The target is a LolA family protein from Mesonia, possibly a single domain of it: MLKKTLFLILLCGFSGFSQQQLSTAETEKLKTELRQVVNSINSLTGDFTQIKSVEFMEDDVESSGKFFYQEPKQIKWKYEQPLAYSIRFLEDKILLSQQGNTQEVDANSNALLKQLSEFLSESITGKILESDAFTITYFKHNGTYSAQLNPNEKELKEVFSRIILHFEERYLINKIELIDPNEDTTIIELNNVKLNTSLEQNTFKTP

The starting binder is a nanobody: EVQLVESGGGVVQPGGSLRLSCVASRIIIGLLDMAWYRQTPGNQRDWLATIYPEGITNYADSVKGRFTVSRDNAKNTVYLQMNSLRPEDTALYYCRDKLFGYWGQGTLVTVSS

Predicted starting complex, target first:
């Protein structure tokens, strides 16, 4: 009696208040809004924080920096704390720069490197929501929306258990959760995001 | 295909040291969380250490202070320096790419007198 009553109260009271899956109609309305925003993105810039949590760690690993996106597919992920380095994803190449040295890799020489470049671009813009590689469920909580992406393919399932994208009021992504099969998590928060501002001409030509 | 190849395992006496290497191909280790695990027969793989793209490192309590993870981005290689080795460190040691989940084939470390 008490266990059943507590279980029912817990499910109804706590589960119903914390997160709610959208109905089919609500989902189609949200997807229409999201598609309009995704299609409007020519550039994004902002700040990021990144927190990695691994089983058995006493402390999480935190990093921060700035990101830059320019359509099509140009990304600069500039880490500033605790160490300075940058990663640039530029059409057919990936540039890792640290302490004045740059390592360049042909992104098309390896399918996984090409997927990484596309994954990052698609995740920060929201284009990943149009991908057939995932089964996507939409949720709402306290006036904001989220999408849970479950991979469909064996190779992706070996890397991700799920991905959770969170949307702010403009329907831009402000938080990305990456959960691996061992339940280790990476949480990326995007802050001060500027949509479609002009980028300096050398933004992607420099570390 | 992505490949991770561990080397540097061998037989060592208690209190000794070994340095393991994990050479990666077709993936840039500087973009990835790279980790070391070990496994004894009949048990799950135990996480030991992780090195992040930022250069930050983290260790399991059982190896903290004895093991050091590092990398050389120019050689696309991750290292595990193991000092003050004990018989209980005897295991098959693996490196792992944490984003795509690839594993190496492992290198055996035996600590015995």
């Amino acid at each position: 009696m008490l266990k059943k009553t507590l279980f029912l109260i817990l499910l109804c009271g706590f589960s119903g208040f914390s997160q709610q899956q959208l109905s089919t109609a609500e989902t189609e309305k949200l997807k229409t809004e999201l598609r309009q925003v995704v299609n409007s993105i020519n550039s994004l810039t902002g700040d990021f924080t990144q927190i990695k949590s691994v089983e058995f760690m006493e402390d999480d690993v935190e990093s921060s920096g700035k990101f830059f996106y320019q359509e099509p597919k140009q990304i600069k992920w500039k880490y500033e704390q605790p160490l300075a380095y940058s990663i640039r994803f530029l059409e057919d190449k990936i540039l890792l720069s640290q302490q004045g040295n740059t390592q360049e890799v042909d992104a098309n020489s390896n399918a996984l490197l090409k997927q990484l470049s596309e994954f990052l671009s698609e995740s920060i813009t929201g284009k990943i929501l149009e991908s057939d590689a995932f089964t996507i469920t939409y949720f709402k909580h306290n006036g904001t929306y989220s999408a849970q992406l479950n991979p469909n393919e064996k190779e992706l399932k070996e890397v991700f258990s799920r991905i959770i994208l969170h949307f702010e009021e403009r329907y831009l992504i402000n938080k990305i959760e990456l959960i691996d099969p061992n339940e280790d998590t990476t949480i990326i928060e995007l802050n001060n995001v500027k949509l479609n501002t002009s980028l300096e001409q050398n933004t992607f030509k420099t570390p | 295909e992505v490949q991770l190849v561990e080397s540097g395992g061998g037989v060592v006496q208690p209190g000794g040291s070994l340095r393991l290497s994990c050479v990666a191909s077709r993936i840039i280790i500087g973009l990835l969380d790279m980790a070391w695990y070990r496994q004894t027969p009949g048990n799950q793989r135990d996480w030991l250490a992780t090195i992040y793209p930022e250069g930050i490192t983290n260790y399991a309590d059982s190896v903290k202070g004895r093991f050091t993870v590092s990398r050389d981005n120019a050689k696309n290689t991750v290292y595990l320096q193991m000092n003050s080795l004990r018989p209980e460190d005897t295991a098959l040691y693996y490196c792992r790419d944490k984003l795509f989940g690839y594993w190496g084939q492992g290198t055996l470390v035996t600590v015995s007198s």

Residues are numbered sequentially along each chain, not by an antibody scheme. All structures and binding outcomes here are computed, with no affinity measurements behind them.

The site spans strands, loops and helices. The binder's CDR1 lies against target Ile87 and Val105, and CDR2 against target Lys52, Val61 and Tyr85. CDR3 meets the helical target residues Leu112 and Val159, while framework Trp47 rests on target Phe56. Each mutant is compared with the baseline, the best design up to that point.

## Mutant 1: position 54

Benchmarked against the baseline, glutamate 54 to leucine ranks lower for predicted binding. In CDR2, the glutamate hydrogen-bonds to target Gln50 and Ser63 and forms a salt bridge with target Lys52. Leucine brings similar bulk without those polar interactions, which may explain why no reliable pose emerges.

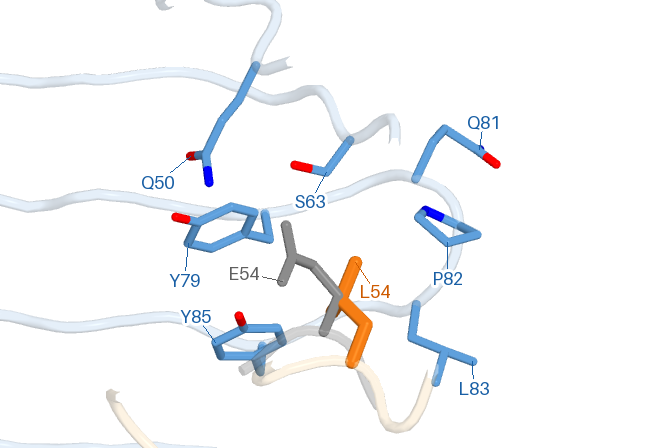
Glutamate 54 to leucine near target Gln50, Ser63 and Tyr85, with the old side chain gray, the new one orange and target residues blue. Throughout, dashed lines are the polar contacts of just the one model drawn; a bond that most other predictions lack is treated as absent in the text.

## Mutant 2: positions 52 and 102

Modelling tyrosine 52 to tryptophan with tyrosine 102 to phenylalanine suggests essentially unchanged binding. The larger CDR2 ring keeps target Val61 and trades target Lys52 and Val54 for Met57, while binder Glu54 loses its salt bridge. In CDR3, phenylalanine touches target Leu112 as tyrosine did. Neither mutation is kept.

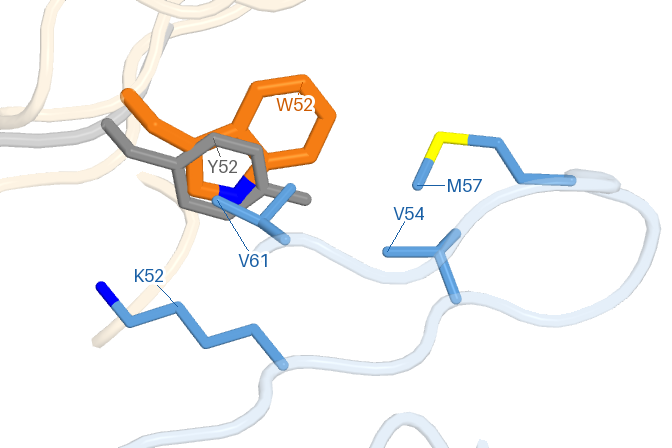
Tyrosine 52 to tryptophan beside target Lys52, Val54, Met57 and Val61.

## Mutant 3: position 52

Tyrosine 52 to asparagine renders the binder less potent in the prediction. The pose becomes uncertain, probably because a short polar amide cannot replace the ring's nonpolar contact with target Val54 and Val61.

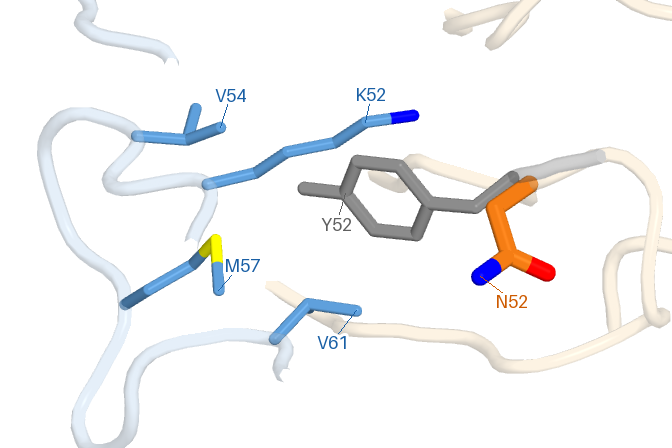
Tyrosine 52 to asparagine, laid onto the earlier pose, near target Val54 and Val61.

## Mutant 4: positions 30 and 98

Glycine 30 to threonine with lysine 98 to glutamate gives a weaker predicted binder. No dependable pose is found. Binder Gly30 in CDR1 only grazes target Leu96, whereas binder Lys98 in CDR3 pairs with target Asp184. Reversing that charge plausibly causes repulsion, though the threonine may also contribute.

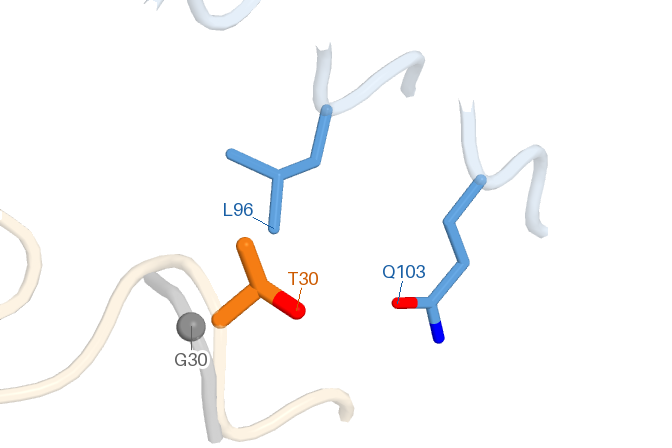
Glycine 30 to threonine, laid onto the earlier pose, near target Leu96 and Gln103.

## Mutant 5: positions 28 and 56

Against the baseline, isoleucine 28 to leucine with isoleucine 56 to valine ranks higher for predicted binding. In CDR1, leucine keeps target Val105 and adds Gln103, and binder Ile27 now meets target Leu113. In CDR2, the shorter valine keeps target Val61 but releases Pro82, and binder Glu54 loses target Tyr79 and Tyr85. A closer CDR1 fit may outweigh these losses, but neither mutation is tested alone. Both enter the baseline.

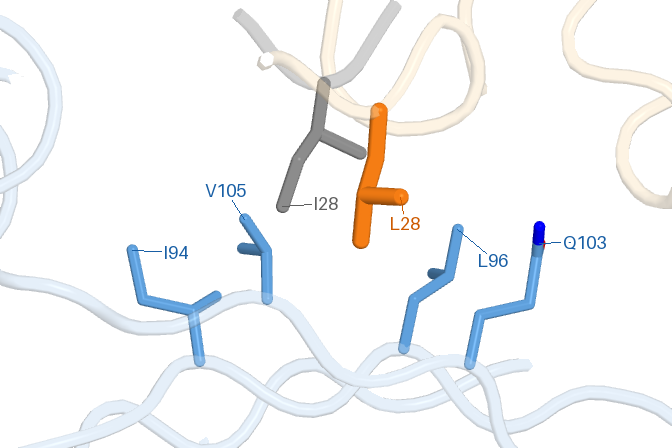
Isoleucine 28 to leucine among target Ile94, Leu96, Gln103 and Val105.

## Mutant 6: positions 28 and 30

Evaluating leucine 28 to lysine with glycine 30 to serine predicts poorer binding. The model cannot place this mutant with confidence. Lysine would put a charge against nonpolar target Val105, and serine adds a side chain near target Leu96; either could be responsible.

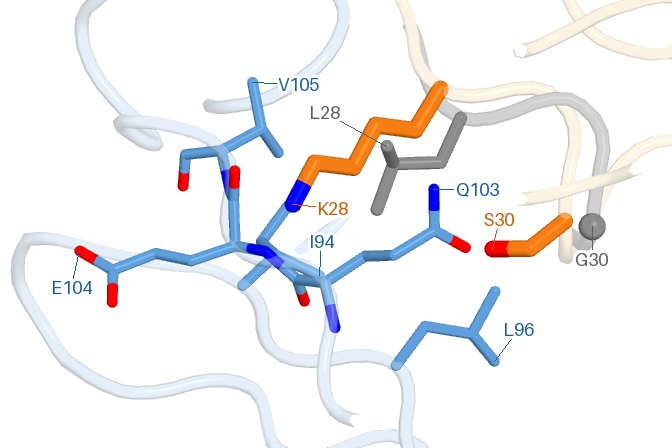
Leucine 28 to lysine and glycine 30 to serine, laid onto the earlier pose, near target Leu96 and Val105.

## Mutant 7: position 30

Glycine 30 to glutamate renders the binder far less potent in the prediction. No reliable pose remains. Glycine's slight contact with target Leu96 is little to lose, so the likelier costs are added bulk, a charge beside a hydrophobic residue, or reduced backbone freedom.

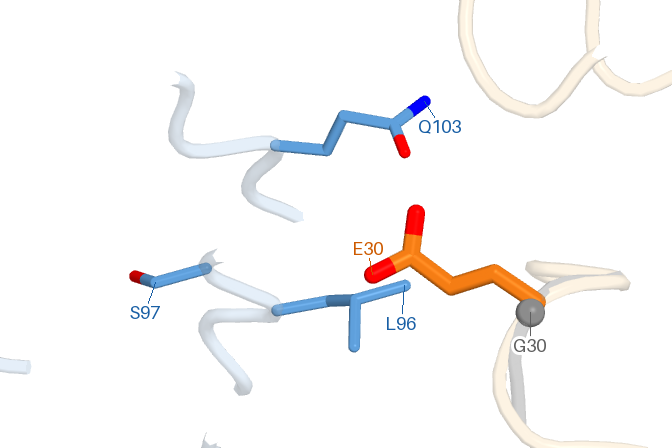
Glycine 30 to glutamate, laid onto the earlier pose, near target Leu96, Ser97 and Gln103.

## Mutant 8: positions 26 and 100

The variant combining arginine 26 to phenylalanine with phenylalanine 100 to tyrosine is a far weaker predicted binder. Its pose is unresolved. Binder Arg26 bonds to target Asn110 through the backbone, which phenylalanine could in principle preserve. Binder Phe100 lies on target Leu112 and Leu116, where a hydroxyl may be poorly accommodated. The two effects cannot be separated.

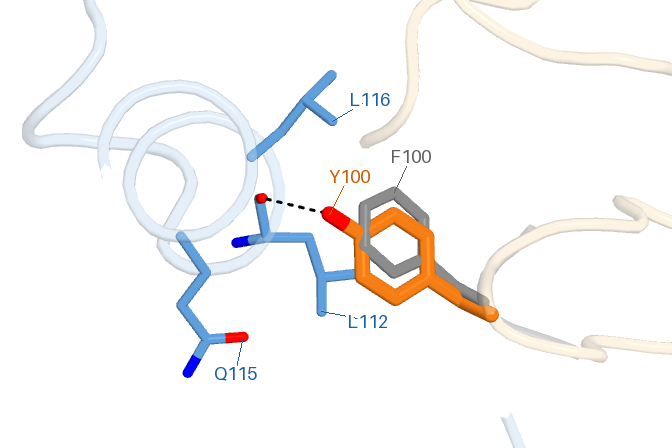
Phenylalanine 100 to tyrosine beside target Leu112, Gln115 and Leu116.

## Mutant 9: position 54

Benchmarked against the baseline, glutamate 54 to glycine ranks higher for predicted binding. The bonds to target Gln50, Ser63 and Lys52 disappear, and the pose shifts. Binder Gly30 gains a backbone hydrogen bond to target Tyr85, Leu31 reaches target Leu96, and Trp47 meets target Met57, while CDR3 loses some contact with target Leu112 and Leu116.

Removing the side chain seemingly lets the binder reseat, whereas leucine kept the bulk without the polar bonds. The glycine is carried forward.

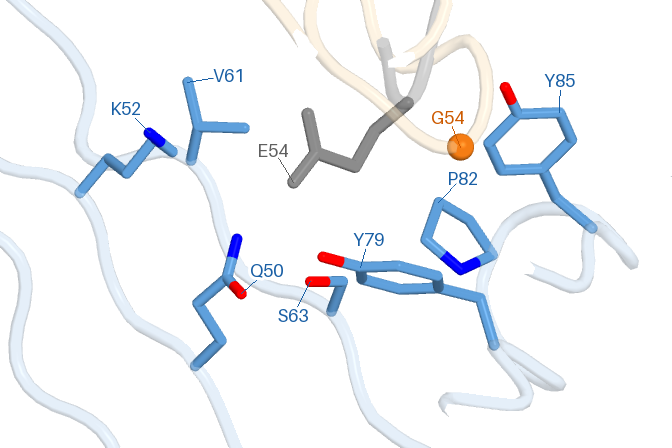
Glutamate 54 to glycine near target Gln50, Lys52, Ser63 and Tyr85.

## Mutant 10: position 50

Modelling threonine 50 to arginine suggests poorer binding. This CDR2 threonine has no stable target contact, and arginine gains a salt bridge to target Asp184. The contacts do not explain the decline, although the cost of burying a large charged group might.

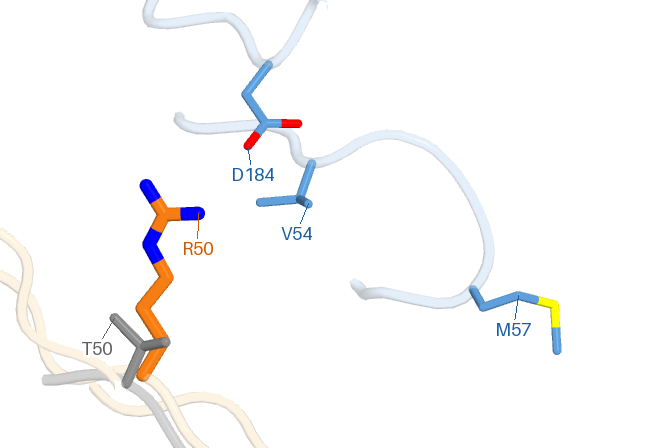
Threonine 50 to arginine near target Val54, Met57 and Asp184.

## Mutant 11: position 31

Leucine 31 to phenylalanine lowers the binder's predicted potency. The ring keeps target Leu96 but exchanges Ile87 and Leu116 for Ile94 and Leu113. Binder Arg26 and Gly30 lose their backbone hydrogen bonds, and Leu28 leaves target Leu96, suggesting that the extra bulk displaces CDR1.

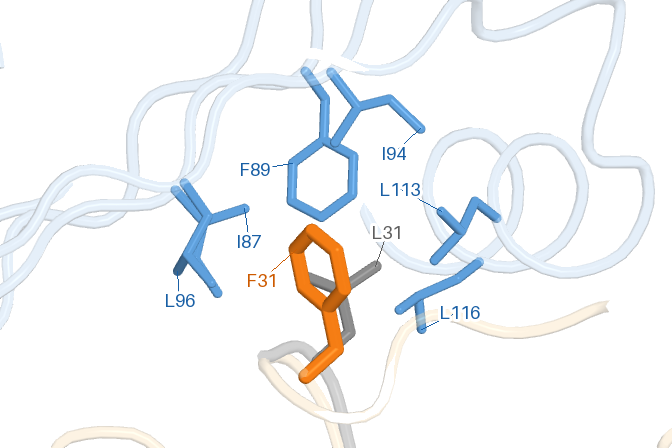
Leucine 31 to phenylalanine among target Ile87, Ile94, Leu96, Leu113 and Leu116.

## Mutant 12: positions 31 and 55

Leucine 31 to valine with glycine 55 to aspartate gives a far weaker predicted binder. Valine keeps target Ile87 and Leu116 and gains a backbone bond to Tyr85, but loses Leu96. In CDR2, aspartate replaces a glancing contact with target Leu83 by a hydrogen bond to Gln98, while binder Asn58 loses its bond to the backbone of target Asp59. These exchanges do not readily explain so large a drop.

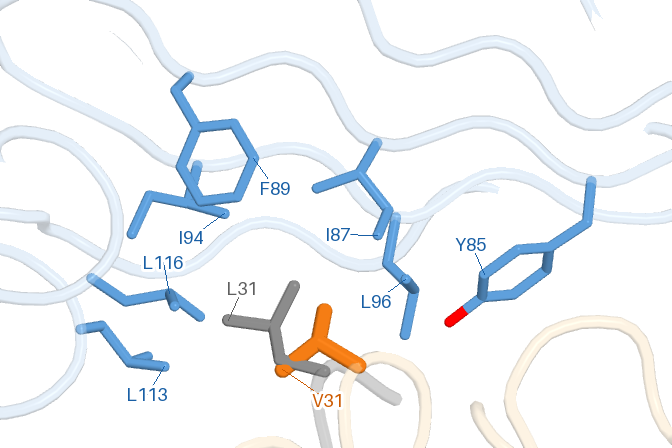
Leucine 31 to valine among target Tyr85, Ile87, Leu96 and Leu116.

## Mutant 13: positions 52 and 53

Against the baseline, tyrosine 52 to leucine with proline 53 to valine ranks higher for predicted binding. Leucine keeps target Val61 and trades Lys52 for Met57, and valine stays on target Tyr85. Binder Thr50 also gains target Met57, and Asn58 bonds to the backbone of target Phe56. CDR1 regains target Gln103 but loses packing on Leu96 and its bond to Tyr85. Aliphatic side chains appear to suit this patch, and both mutations join the baseline, with their separate contributions unknown.

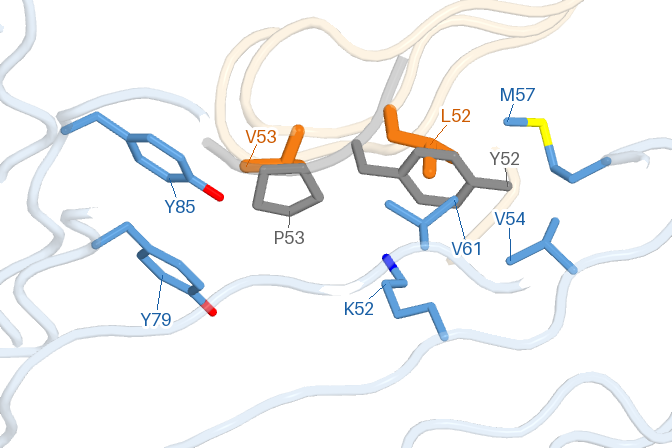
Tyrosine 52 to leucine and proline 53 to valine near target Met57, Val61 and Tyr85.

## Mutant 14: position 31

Evaluating leucine 31 to isoleucine predicts about the same binding. Isoleucine gives up target Ile87 and only brushes Leu96, so equal size and hydrophobicity may matter more than that one contact. Leucine stays.

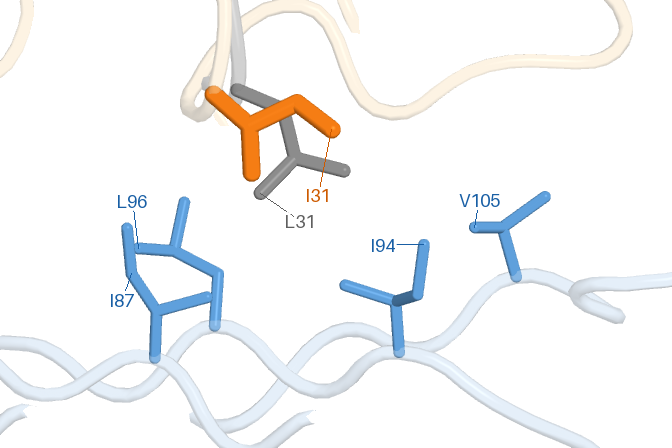
Leucine 31 to isoleucine near target Ile87, Ile94 and Leu96.

## Mutant 15: positions 30 and 99

Glycine 30 to isoleucine with leucine 99 to histidine renders the binder far less potent in the prediction. Isoleucine makes fuller contact with target Leu96, and histidine, like leucine, only skims target Val159. Binder Tyr102 regains target Leu112, but framework Lys64 and Asn73 lose their bonds to target Glu58 and Gln103. Histidine's share is unknown, though the result fits the earlier declines with side chains at position 30.

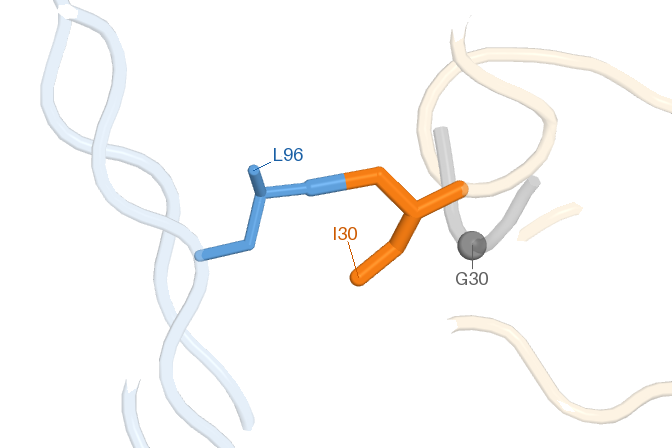
Glycine 30 to isoleucine beside target Leu96.

## Mutant 16: positions 58 and 100

The variant combining asparagine 58 to glycine with phenylalanine 100 to proline is a stronger predicted binder. Glycine gives up the bond to target Phe56 and most contact with Met57, but framework Tyr37 and Trp47 now pack against those two residues, respectively. Proline keeps target Leu112 and trades Val159 for Glu158. Binder Val53 gains a backbone bond to target Tyr85, while Lys64 loses its salt bridge. Smaller side chains may let the framework approach more closely. Both mutations are kept, and neither can be credited alone.

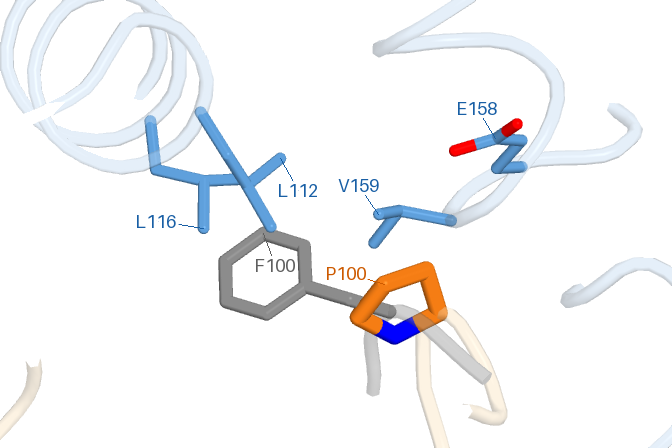
Phenylalanine 100 to proline near target Leu112, Leu116, Glu158 and Val159.

## Design summary

Mutant 16 is the best design overall, with a confidently modelled interface and far better predicted binding than the start. It carries Leu28, Leu52, Val53, Gly54, Val56, Gly58 and Pro100.

Its sequence is: EVQLVESGGGVVQPGGSLRLSCVASRILIGLLDMAWYRQTPGNQRDWLATILVGGVTGYADSVKGRFTVSRDNAKNTVYLQMNSLRPEDTALYYCRDKLPGYWGQGTLVTVSS

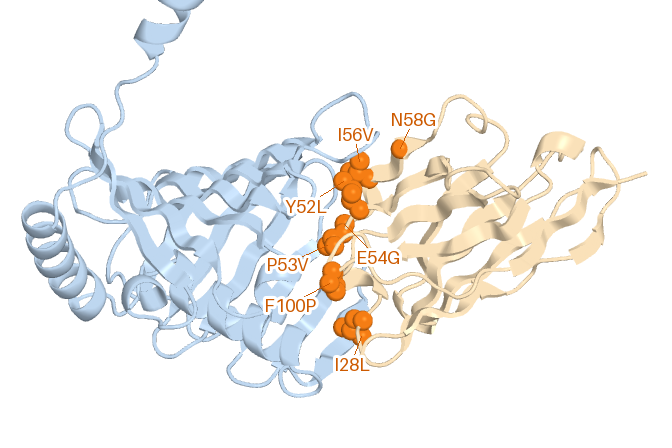
The final complex, with the target pale blue, the binder pale orange and side chains that differ from the start as orange spheres.

The predictions favor medium-sized aliphatic side chains in CDR1: leucine at binder position 28 against target Val105, and leucine or isoleucine at 31 near target Leu96. In CDR2 they favor nonpolar residues at 52, 53 and 56 against target Val54, Val61 and Tyr85, with glycine at 54. Framework Tyr37 and Trp47 cover target Phe56 and Met57, alongside Gly58, and Pro100 meets target Leu112. Binder Asp33 pairs with target Lys52, and binder Lys98 with target Glu55 and Asp184.

The predictions disfavor glutamate at binder position 30, where every mutant replacing glycine declines, as well as phenylalanine at 31, arginine at 50, asparagine at 52 and leucine at 54. Lysine at 28, aspartate at 55 and glutamate at 98 are suspect, but appear only in paired mutations. Overall, compact nonpolar fit appears to serve this target better than added bulk or charge.